# An antibody Fv modelled against 2-iminobutanoate/2-iminopropanoate deaminase

The target, 2-iminobutanoate/2-iminopropanoate deaminase: MRKVFIVERKSIQTTKAPAAIGPYSQAIVAGSFVFVSGQMGLKPDGEMAGSSVEEQAAQALKNLKAILEEAGSSLTNVVKTTVFLADMQDFAVVNATYAQSFPGEPPARSAVQVARLPKDAKVEIEAIAKLEV

The starting antibody Fv: VH: QVQLQQSGAELSKPGASVKMSCKASGYSSNVQFVHWIKQRPGQGLEWIGYIFLLLDKIEYNQNFKDKATLTADKSSSTAYMELSSLTSEDSAVYYCARKHNHKVYWGQGTTLTVSS VL: DIQLTQSPSSLAVSAGDNVTMSCKSSQSLLESNNKKNGLAWYQQKPGQSPKLLIYWASTRSSGVPDRFTGSGSGTDFTLTISRVQVEDLAIYYCHQHYSPFTFGGGTKLEIK

Structure prediction before any mutation:
């Protein structure tokens, strides 16, 4: 009889970050890792934190932190991020805000400009982190 | 507030097995790691292993992998440890500790006495 | 396996004294990615379960008085208790959080 190695995955939800409003989870825990959905500058109540990219980046990072902590991880355990920008000219401002969340050796990162983000957001950040045993 | 209740003291004979429990009451989450720790009288603390309740992921201290078996019942928020082939060296207090990030809750301990 | 050596094995002081105790690791506990050390301090009072005092070498757990101070990096770590209180009578263990997890042998603190 063949044994099948099943890597289970489980979804994570917290009210301290914006609820998933479509066919996705705030995060998935699988193996030793947490995969966090892209976070925009939305507050947990669903309202945008502000019109500036600076305000939106700060809120996106706050959302990532809340989801990671619910999942048994933290920002210090992030190994990869992807930063999606509506306008690459915002990169320096986003970088300054982003750096405050990763004061040590920063995670691996991609940063790209996209044609458009949901809700016309100026920034979206996703993350992969390891579990904190 | 999470509280952990461990099963009562056990008196066992050499060669037998014992299964002890660690039940969480109050708010409890499957994202917790449940660690088991051994403390022999007058000695320090020794990590046995953990079970990650969300995924049923288990890791053992190599010294205990043929001694201890970790399981859990998520519906009752109860973790279990079975110790097999008991010897006098297994006489100790056994703690469970539930960890979520840096929040750590300890049970009161279960005393196991193995005597002939 | 990472081994933790605590010293002294015991000490006795008067209430109000300051004390220090040492934990030395056989390997560096410094994480390069976050510049934090995976070391914790636990307090175990007589007849009680251990209680987390300090994590990441220097961060106090919630509710821990500020007279408990953790310091050090790499392989050398210190717990300092200022103005020791009678209720601080306990055994103090260091603990490292890299599998397989290990504890130091403990430092017993007695109050004269």
């Amino acid at each position: 009889m063949r044994k099948v190695f099943i890597v289970e995955r489980k979804s994570i939800q917290t009210t301290k970050a914006p609820a998933a409003i479509g066919p996705y989870s705030q995060a998935i825990v699988a193996g030793s890792f947490v995969f966090v959905s892209g976070q925009m500058g939305l507050k947990p109540d669903g309202e945008m934190a502000g019109s500036s990219v600076e305000e939106q980046a700060a809120q996106a990072l706050k959302n990532l932190k809340a989801i990671l902590e619910e999942a048994g991880s933290s920002l210090t355990n992030v190994v990869k991020t992807t930063v999606f920008l509506a306008d690459m000219q915002d990169f320096a401002v986003v970088n300054a805000t982003y750096a405050q969340s990763f004061p040590g050796e920063p995670p691996a990162r991609s940063a790209v400009q996209v044609a458009r983000l949901p809700k016309d957001a100026k920034v979206e950040i996703e993350a992969i982190a390891k579990l904190e045993v | 507030q999470v509280q952990l209740q461990q099963s009562g003291a056990e008196l066992s004979k050499p060669g037998a097995s014992v299964k002890m429990s660690c039940k969480a009451s109050g708010y409890s989450s499957n994202v917790q790691f449940v660690h088991w720790i051994k403390q022999r009288p007058g000695q320090g603390l020794e990590w046995i292993g953990y079970i990650f309740l969300l995924l049923d992921k288990i890791e053992y201290n190599q010294n205990f992998k043929d001694k201890a078996t970790l399981t859990a019942d998520k519906s009752s928020s109860t973790a279990y440890m079975e110790l097999s082939s008991l010897t006098s060296e297994d006489s100790a207090v056994y703690y469970c500790a539930r960890k979520h990030n840096h929040k750590v809750y300890w049970g009161q301990g279960t005393t196991l006495t193995v005597s002939s | 396996d990472i081994q933790l050596t605590q010293s002294p094995s015991s000490l006795a002081v008067s209430a109000g004294d300051n004390v220090t105790m040492s934990c030395k690791s056989s390997q560096s506990l410094l994480e390069s990615n976050n510049k934090k050390n995976g070391l914790a301090w636990y307090q175990q009072k007589p007849g009680q379960s251990p209680k987390l005092l300090i994590y990441w070498a220097s961060t106090r757990s919630s509710g821990v008085p500020d007279r408990f101070t953790g310091s050090g990096s790499g392989t050398d770590f210190t717990l300092t208790i200022s103005r020791v209180q009678v209720e601080d009578l306990a055994i103090y263990y260091c603990h490292q959080h890299y599998s397989p997890f290990t504890f130091g042998g403990g430092t017993k603190l007695e109050i004269k």

The site combined helical residues of the target (Glu69, Glu70, Ala71, Thr76), strand residues (Lys10, Ile12, Val29) and several loops, comprising Gly31 and Ser32, Gly72 and Ser73, Pro103 to Glu105, and Leu131 to Val133 at the end of the sequence. Antibody residues are called heavy or light here, and all others belong to the target. Numbering runs sequentially along each chain and follows no antibody scheme.

Each mutant was built on the best design so far, called the reference, and compared with it. The structures were all computed, so every effect on binding is a prediction and none was measured.

## The heavy chain around Val133 and Glu70

Heavy Ser28→Asn left the modelled interaction about as strong as before. This CDR-H1 position made no consistent contact with the target as either serine or asparagine. Exchanging small polar residues away from the interface presumably gave the target little to respond to, and the starting design remained the reference.

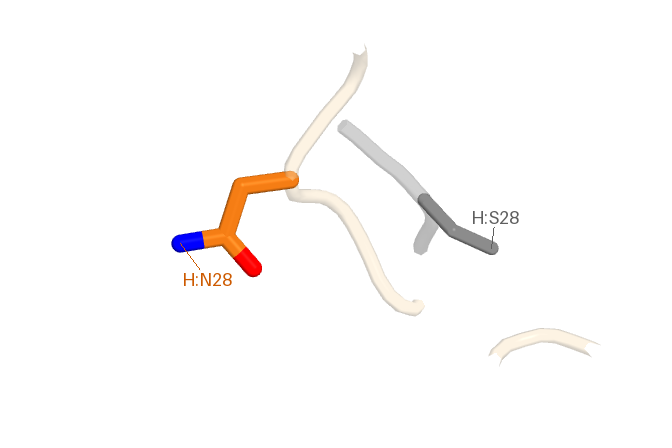
Heavy Ser28→Asn, with no target residue near enough to draw; close-ups show the old side chain in gray, the new one in orange and target residues in blue. The close-ups each come from a single predicted structure, whose polar contacts are dashed; the discussion ignores those that don't recur across predictions.

Heavy Phe33→Met was computed to be strongly unfavorable. The phenylalanine, also in CDR-H1, had rested against Leu131 and Val133, and with methionine the complex could not be placed reliably. Methionine is hydrophobic too, but a flexible chain may be a poor substitute for a flat, rigid ring against these branched side chains. The mutation was dropped.

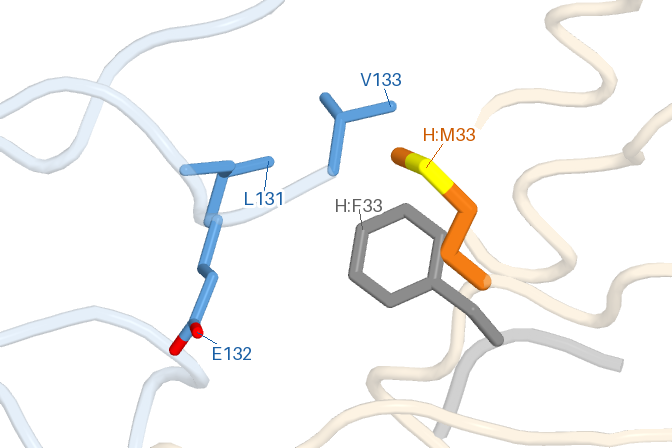
Heavy Phe33→Met beside target Leu131, Glu132 and Val133.

Heavy Lys99→Pro came out far behind in the prediction. From CDR-H3, the lysine had donated a hydrogen bond to the backbone of Val133, whereas the mutant had no dependable binding pose. Proline cannot donate that bond, and it also restricts the backbone at the base of the loop. Either effect could have mattered, and lysine stayed.

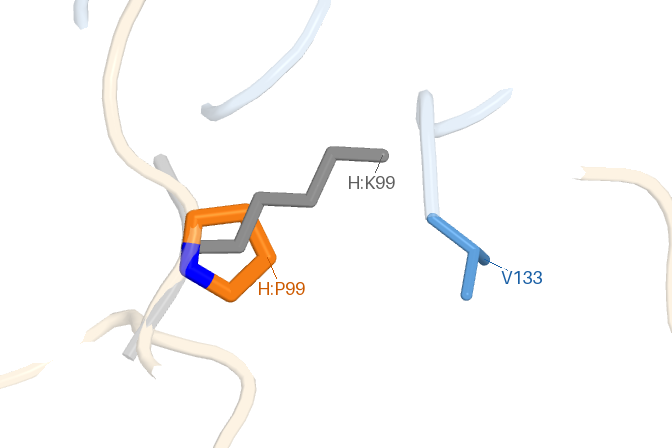
Heavy Lys99→Pro near target Val133, with the mutant superimposed on the pose of the earlier design.

The double mutant heavy Phe33→Tyr and heavy Tyr50→Phe was disfavored by the calculation. Both original rings had touched Val133, with heavy Phe33 also covering Leu131. The pair of mutations in effect moved a hydroxyl from CDR-H2 to CDR-H1, and the resulting pose was too uncertain for contacts to be read. This mutant could not show which mutation was responsible, and neither was kept.

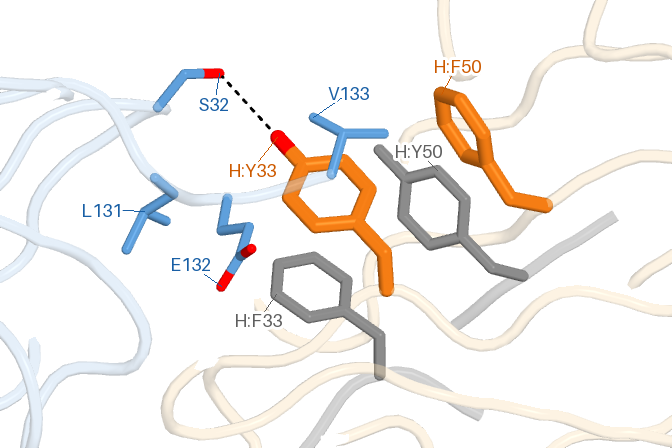
Heavy Phe33→Tyr and heavy Tyr50→Phe with target Ser32, Leu131, Glu132 and Val133.

With heavy His100→Arg, the predicted interaction was essentially unchanged. The CDR-H3 histidine had hydrogen-bonded to the backbone of Glu69 and Glu70, and arginine formed a salt bridge with Glu70 instead. A positive charge suits this acidic stretch of helix, but the bridge apparently only made up for the bonds it replaced. The reference kept its histidine.

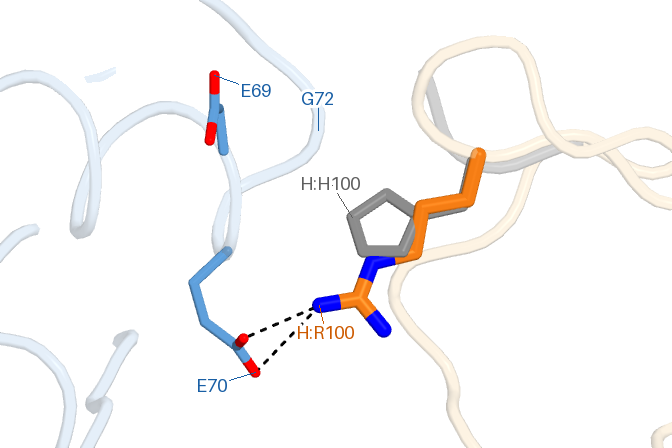
Heavy His100→Arg next to target Glu69, Glu70 and Gly72.

## CDR-H2 at Gly31 and CDR-L1 at Thr76

Heavy Leu55→Asn made the modelled interaction stronger. The CDR-H2 leucine had lain across Glu8, Arg9 and Lys10 and across Val29, Ala30 and Gly31. Asparagine gave up that broad contact for a hydrogen bond to the backbone of Gly31, while nearby heavy Lys57 went from hydrogen bonding with Ser32 to simply resting against it.

Much of the surface under the leucine was charged side chain or polar backbone, so a well-placed amide plausibly suited it better than a hydrocarbon did. This mutant became the reference.

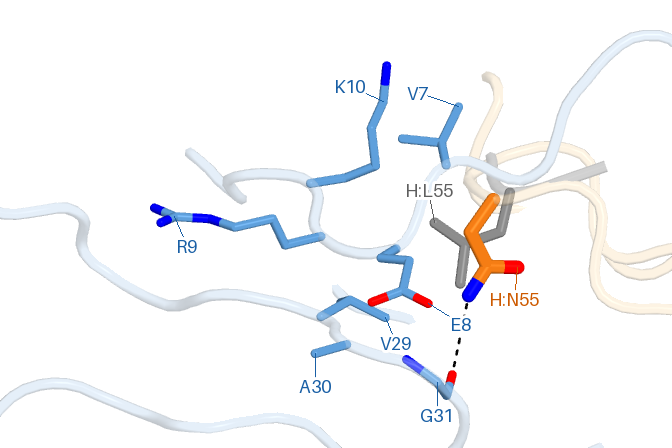
Heavy Leu55→Asn among target Val7 to Lys10 and Val29 to Gly31.

Light Asn33→Lys weakened the modelled interaction sharply. The CDR-L1 asparagine had linked separate parts of the target, with a hydrogen bond to the backbone of Thr76 and a main-chain hydrogen bond to Gly104. No trustworthy pose emerged with lysine, whose length may have been wrong for a loop lying so close to the target backbone. It was not adopted.

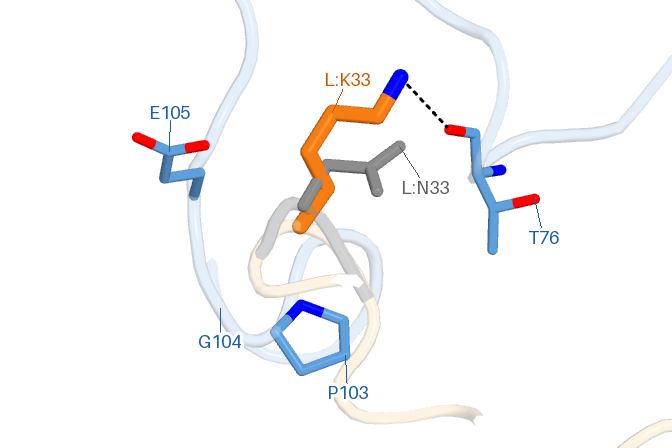
Light Asn33→Lys with target Thr76, Pro103, Gly104 and Glu105.

## CDR-H3 and CDR-H1, from Glu69 to Val133

Heavy Asn101→Gln was computed to be unfavorable. The CDR-H3 asparagine had only grazed Glu69, Gly72 and Ser73. Glutamine, longer by a methylene, leaned on Glu69 and hydrogen-bonded to its backbone, and heavy Asn55 picked up a contact with Val7. These apparent gains did not explain the outcome, a reminder that extra contacts need not improve a design. Asparagine was retained.

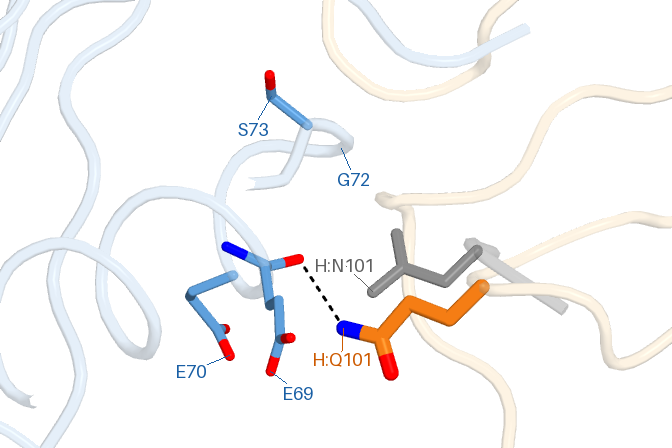
Heavy Asn101→Gln near target Glu69, Glu70, Gly72 and Ser73.

Heavy Phe33→Tyr, this time alone, was heavily disfavored by the calculation. In the current reference the phenylalanine lay against Leu131, Glu132 and Val133, and adding a hydroxyl left no well-defined complex. The tip of the ring may have had neither room nor a partner for a polar group, so phenylalanine stayed. Tyrosine here could also account for the earlier double mutant, which left the effect of heavy Tyr50→Phe unresolved.

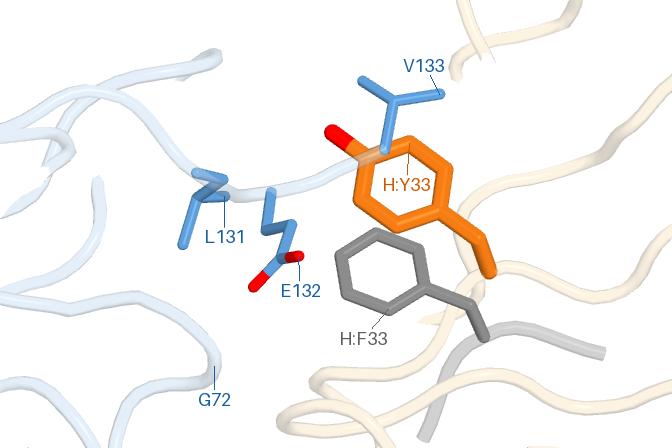
Heavy Phe33→Tyr with target Gly72, Leu131, Glu132 and Val133.

Heavy Phe33→Leu came out behind in the prediction. Leucine kept the contact with Val133 but no longer reached Leu131 or Glu132, and the antibody shifted on the target. Heavy Phe52 came to touch Val133, while heavy Val31 left Ala71 and heavy His100 lost its bond to the Glu69 backbone.

Leucine was set aside. Together with the methionine and tyrosine mutants, it suggested that the exact size and shape of the phenyl ring helped to seat the heavy chain.

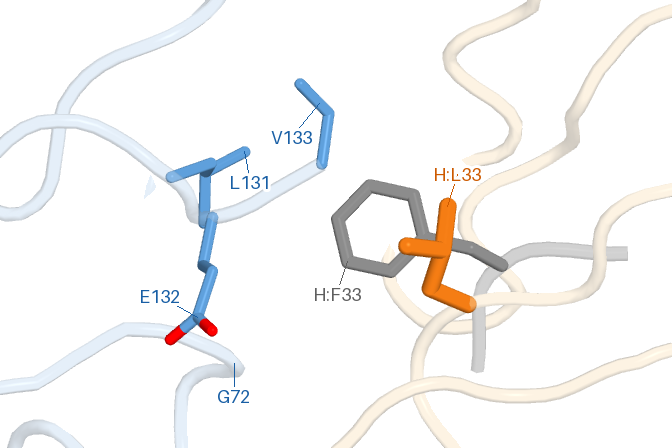
Heavy Phe33→Leu with target Gly72, Leu131, Glu132 and Val133.

For heavy His100→Tyr, the computed effect was very unfavorable. Histidine had been hydrogen-bonded to the backbone of Glu69, and the tyrosine mutant did not settle into a credible pose. Since arginine had been tolerated, size alone was an unlikely cause. More probably, the position preferred a nitrogen donor able to carry positive charge beside the glutamates. The reference was unchanged.

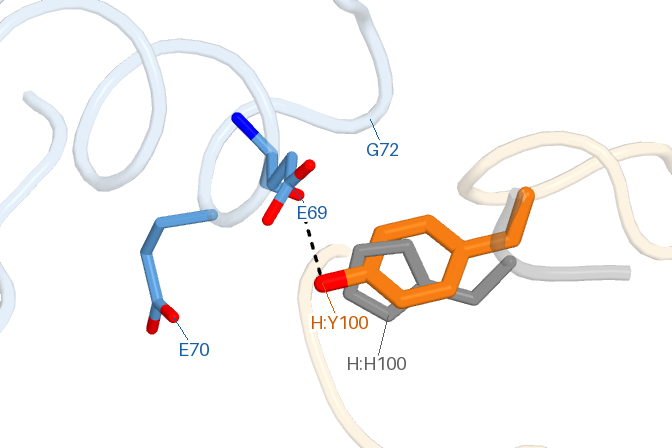
Heavy His100→Tyr next to target Glu69, Glu70 and Gly72.

## The Lys10 strand and the Pro103 to Glu105 loop

Combining heavy Leu54→Thr with light Asn33→Lys made the modelled interaction much weaker. In CDR-H2, leucine had covered Lys10 and Val29, whereas threonine touched only Lys10, and heavy Asn55 gained a contact with Val7. The light-chain lysine lay against Thr76, hydrogen-bonded to Asn77 and made main-chain bonds with Gly104 and Glu105. However, the asparagine's bond to the Thr76 backbone was gone, as was the packing of light Ser32 on Glu105.

Light Asn33→Lys had already been very unfavorable alone, so the threonine could not be judged separately. Both mutations were discarded.

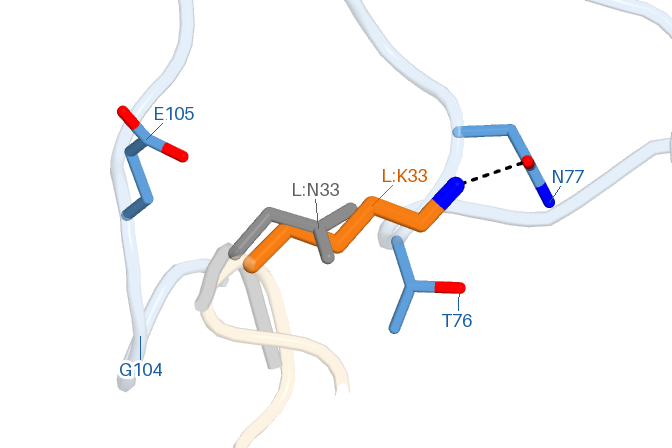
Light Asn33→Lys, from the double mutant, with target Thr76, Asn77, Gly104 and Glu105.

Light Ser32→Lys together with light Asn33→Ser came out ahead in the prediction. At light position 32, lysine kept the main-chain bond and the packing with Glu105 but lost the serine's additional hydrogen bond to that residue. At light position 33, serine preserved the bonds to the backbones of Thr76 and Gly104 and added a hydrogen bond to the Thr76 side chain.

The small hydroxyl may have fitted Thr76 more closely. The lysine may also have benefited from the nearby negative charge of Glu105, although no salt bridge was seen. Neither mutation was tried alone, so the credit belonged to the pair, and both entered the reference.

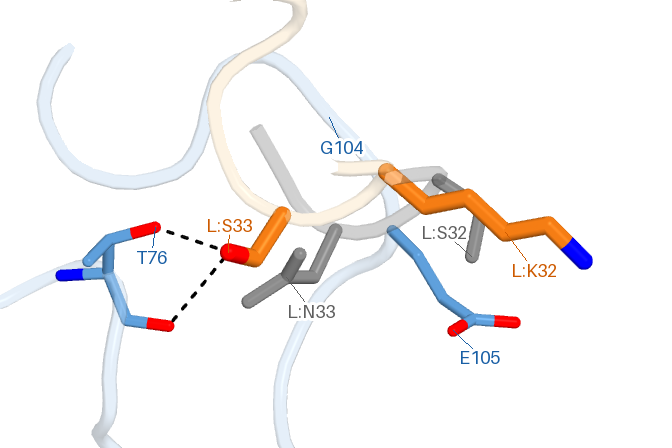
Light Ser32→Lys and light Asn33→Ser with target Thr76, Gly104 and Glu105.

Light Lys35→Leu was favored by the calculation. Lysine and leucine at this CDR-L1 position both sat against Pro103 and Gly104, so the contacts alone did not account for the gain. A proline ring and a glycine offer no charged partner, and leucine could probably cover them without the cost of partly burying an ammonium group. The mutation was carried forward.

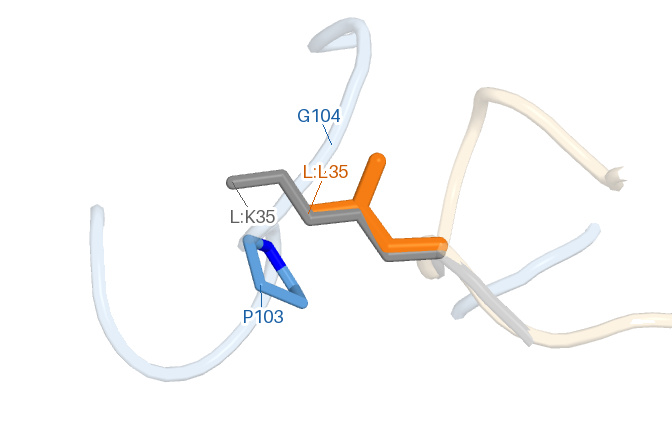
Light Lys35→Leu against target Pro103 and Gly104.

Light Ser33→Lys put the design far behind the reference in the prediction. Lysine still touched Thr76 and reached Asn77 with a hydrogen bond, but the serine's bonds to the backbones of Thr76 and Gly104 both disappeared. Lysine had now fared badly here in every setting tried. Wherever its pose could be read, the bond to the Thr76 backbone was missing, which suggested a need for a short polar side chain. Serine stayed.

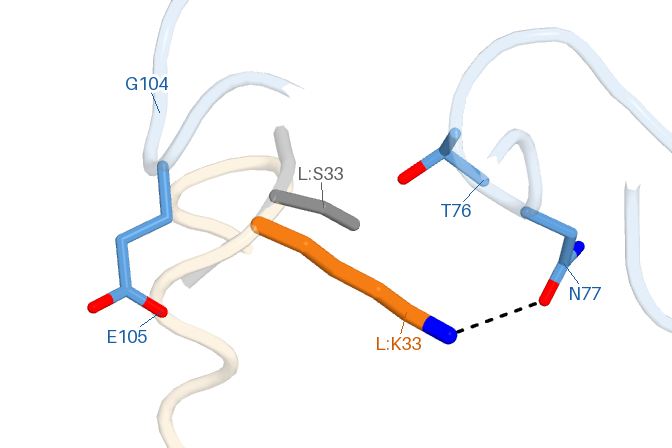
Light Ser33→Lys with target Thr76, Asn77, Gly104 and Glu105.

## CDR-H3 beside Ser73

Heavy Asn101→Gln, repeated in the updated reference, made the modelled interaction weaker. By this point the asparagine was hydrogen-bonded to the backbone of Ser73. Glutamine lost that bond and rested on Glu69, and heavy His100 lost its packing on Glu70. In both backgrounds the longer amide had gone toward Glu69, so the shorter one probably fitted the Gly72 and Ser73 loop better. The mutation was not kept.

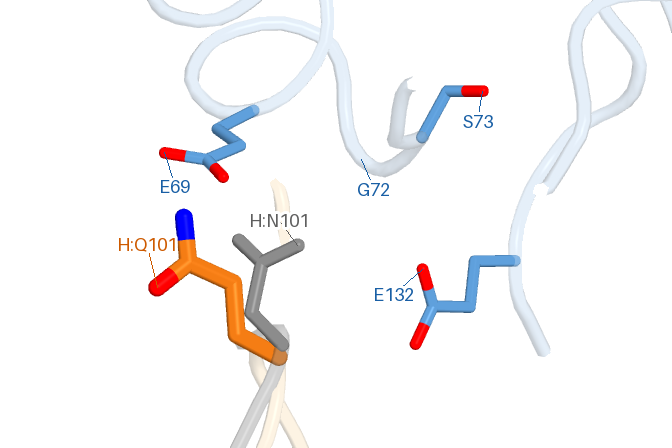
Heavy Asn101→Gln near target Glu69, Gly72, Ser73 and Glu132.

## The complex as a whole

The best design overall carried heavy Leu55→Asn and light Ser32→Lys, Asn33→Ser and Lys35→Leu. Its predicted interaction was much stronger than that of the starting design, and its interface was modelled with confidence.

Its sequence: VH: QVQLQQSGAELSKPGASVKMSCKASGYSSNVQFVHWIKQRPGQGLEWIGYIFLLNDKIEYNQNFKDKATLTADKSSSTAYMELSSLTSEDSAVYYCARKHNHKVYWGQGTTLTVSS VL: DIQLTQSPSSLAVSAGDNVTMSCKSSQSLLEKSNLKNGLAWYQQKPGQSPKLLIYWASTRSSGVPDRFTGSGSGTDFTLTISRVQVEDLAIYYCHQHYSPFTFGGGTKLEIK

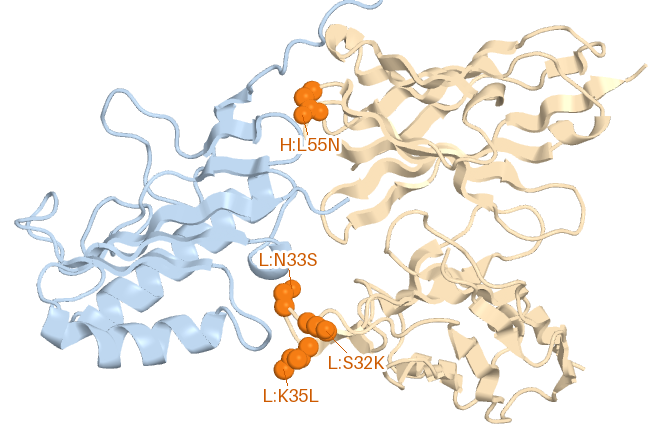
The whole final complex, with the target in pale blue, the antibody in pale orange and the side chains that differ from the start as orange spheres.

## What the target asked of a binder

The predictions favored an aromatic cover for Leu131 to Val133, centered on heavy Phe33, where methionine, tyrosine and leucine were all disfavored. Heavy Tyr50, heavy Phe52 and light Phe101 completed that cover, and heavy Leu54 lay over Lys10 and Val29, though none of these was tested alone. Heavy Lys99 bonded to the Val133 backbone, and proline was a residue to avoid there.

Where the target exposed its backbone, the calculations favored short polar side chains: heavy Asn55 at Gly31, heavy Asn101 at Ser73, and serine or asparagine at light position 33 against Thr76. They argued against lengthening the latter positions to glutamine and lysine, respectively. Beside Glu69 and Glu70, heavy position 100 accepted histidine or arginine but not tyrosine.

Along Pro103 to Glu105, the predictions favored keeping the main-chain bonds from CDR-L1, with light Lys32 supported only in combination with light Ser33. Over the uncharged Pro103 and Gly104, they preferred a hydrophobic leucine at light position 35 to a charged lysine.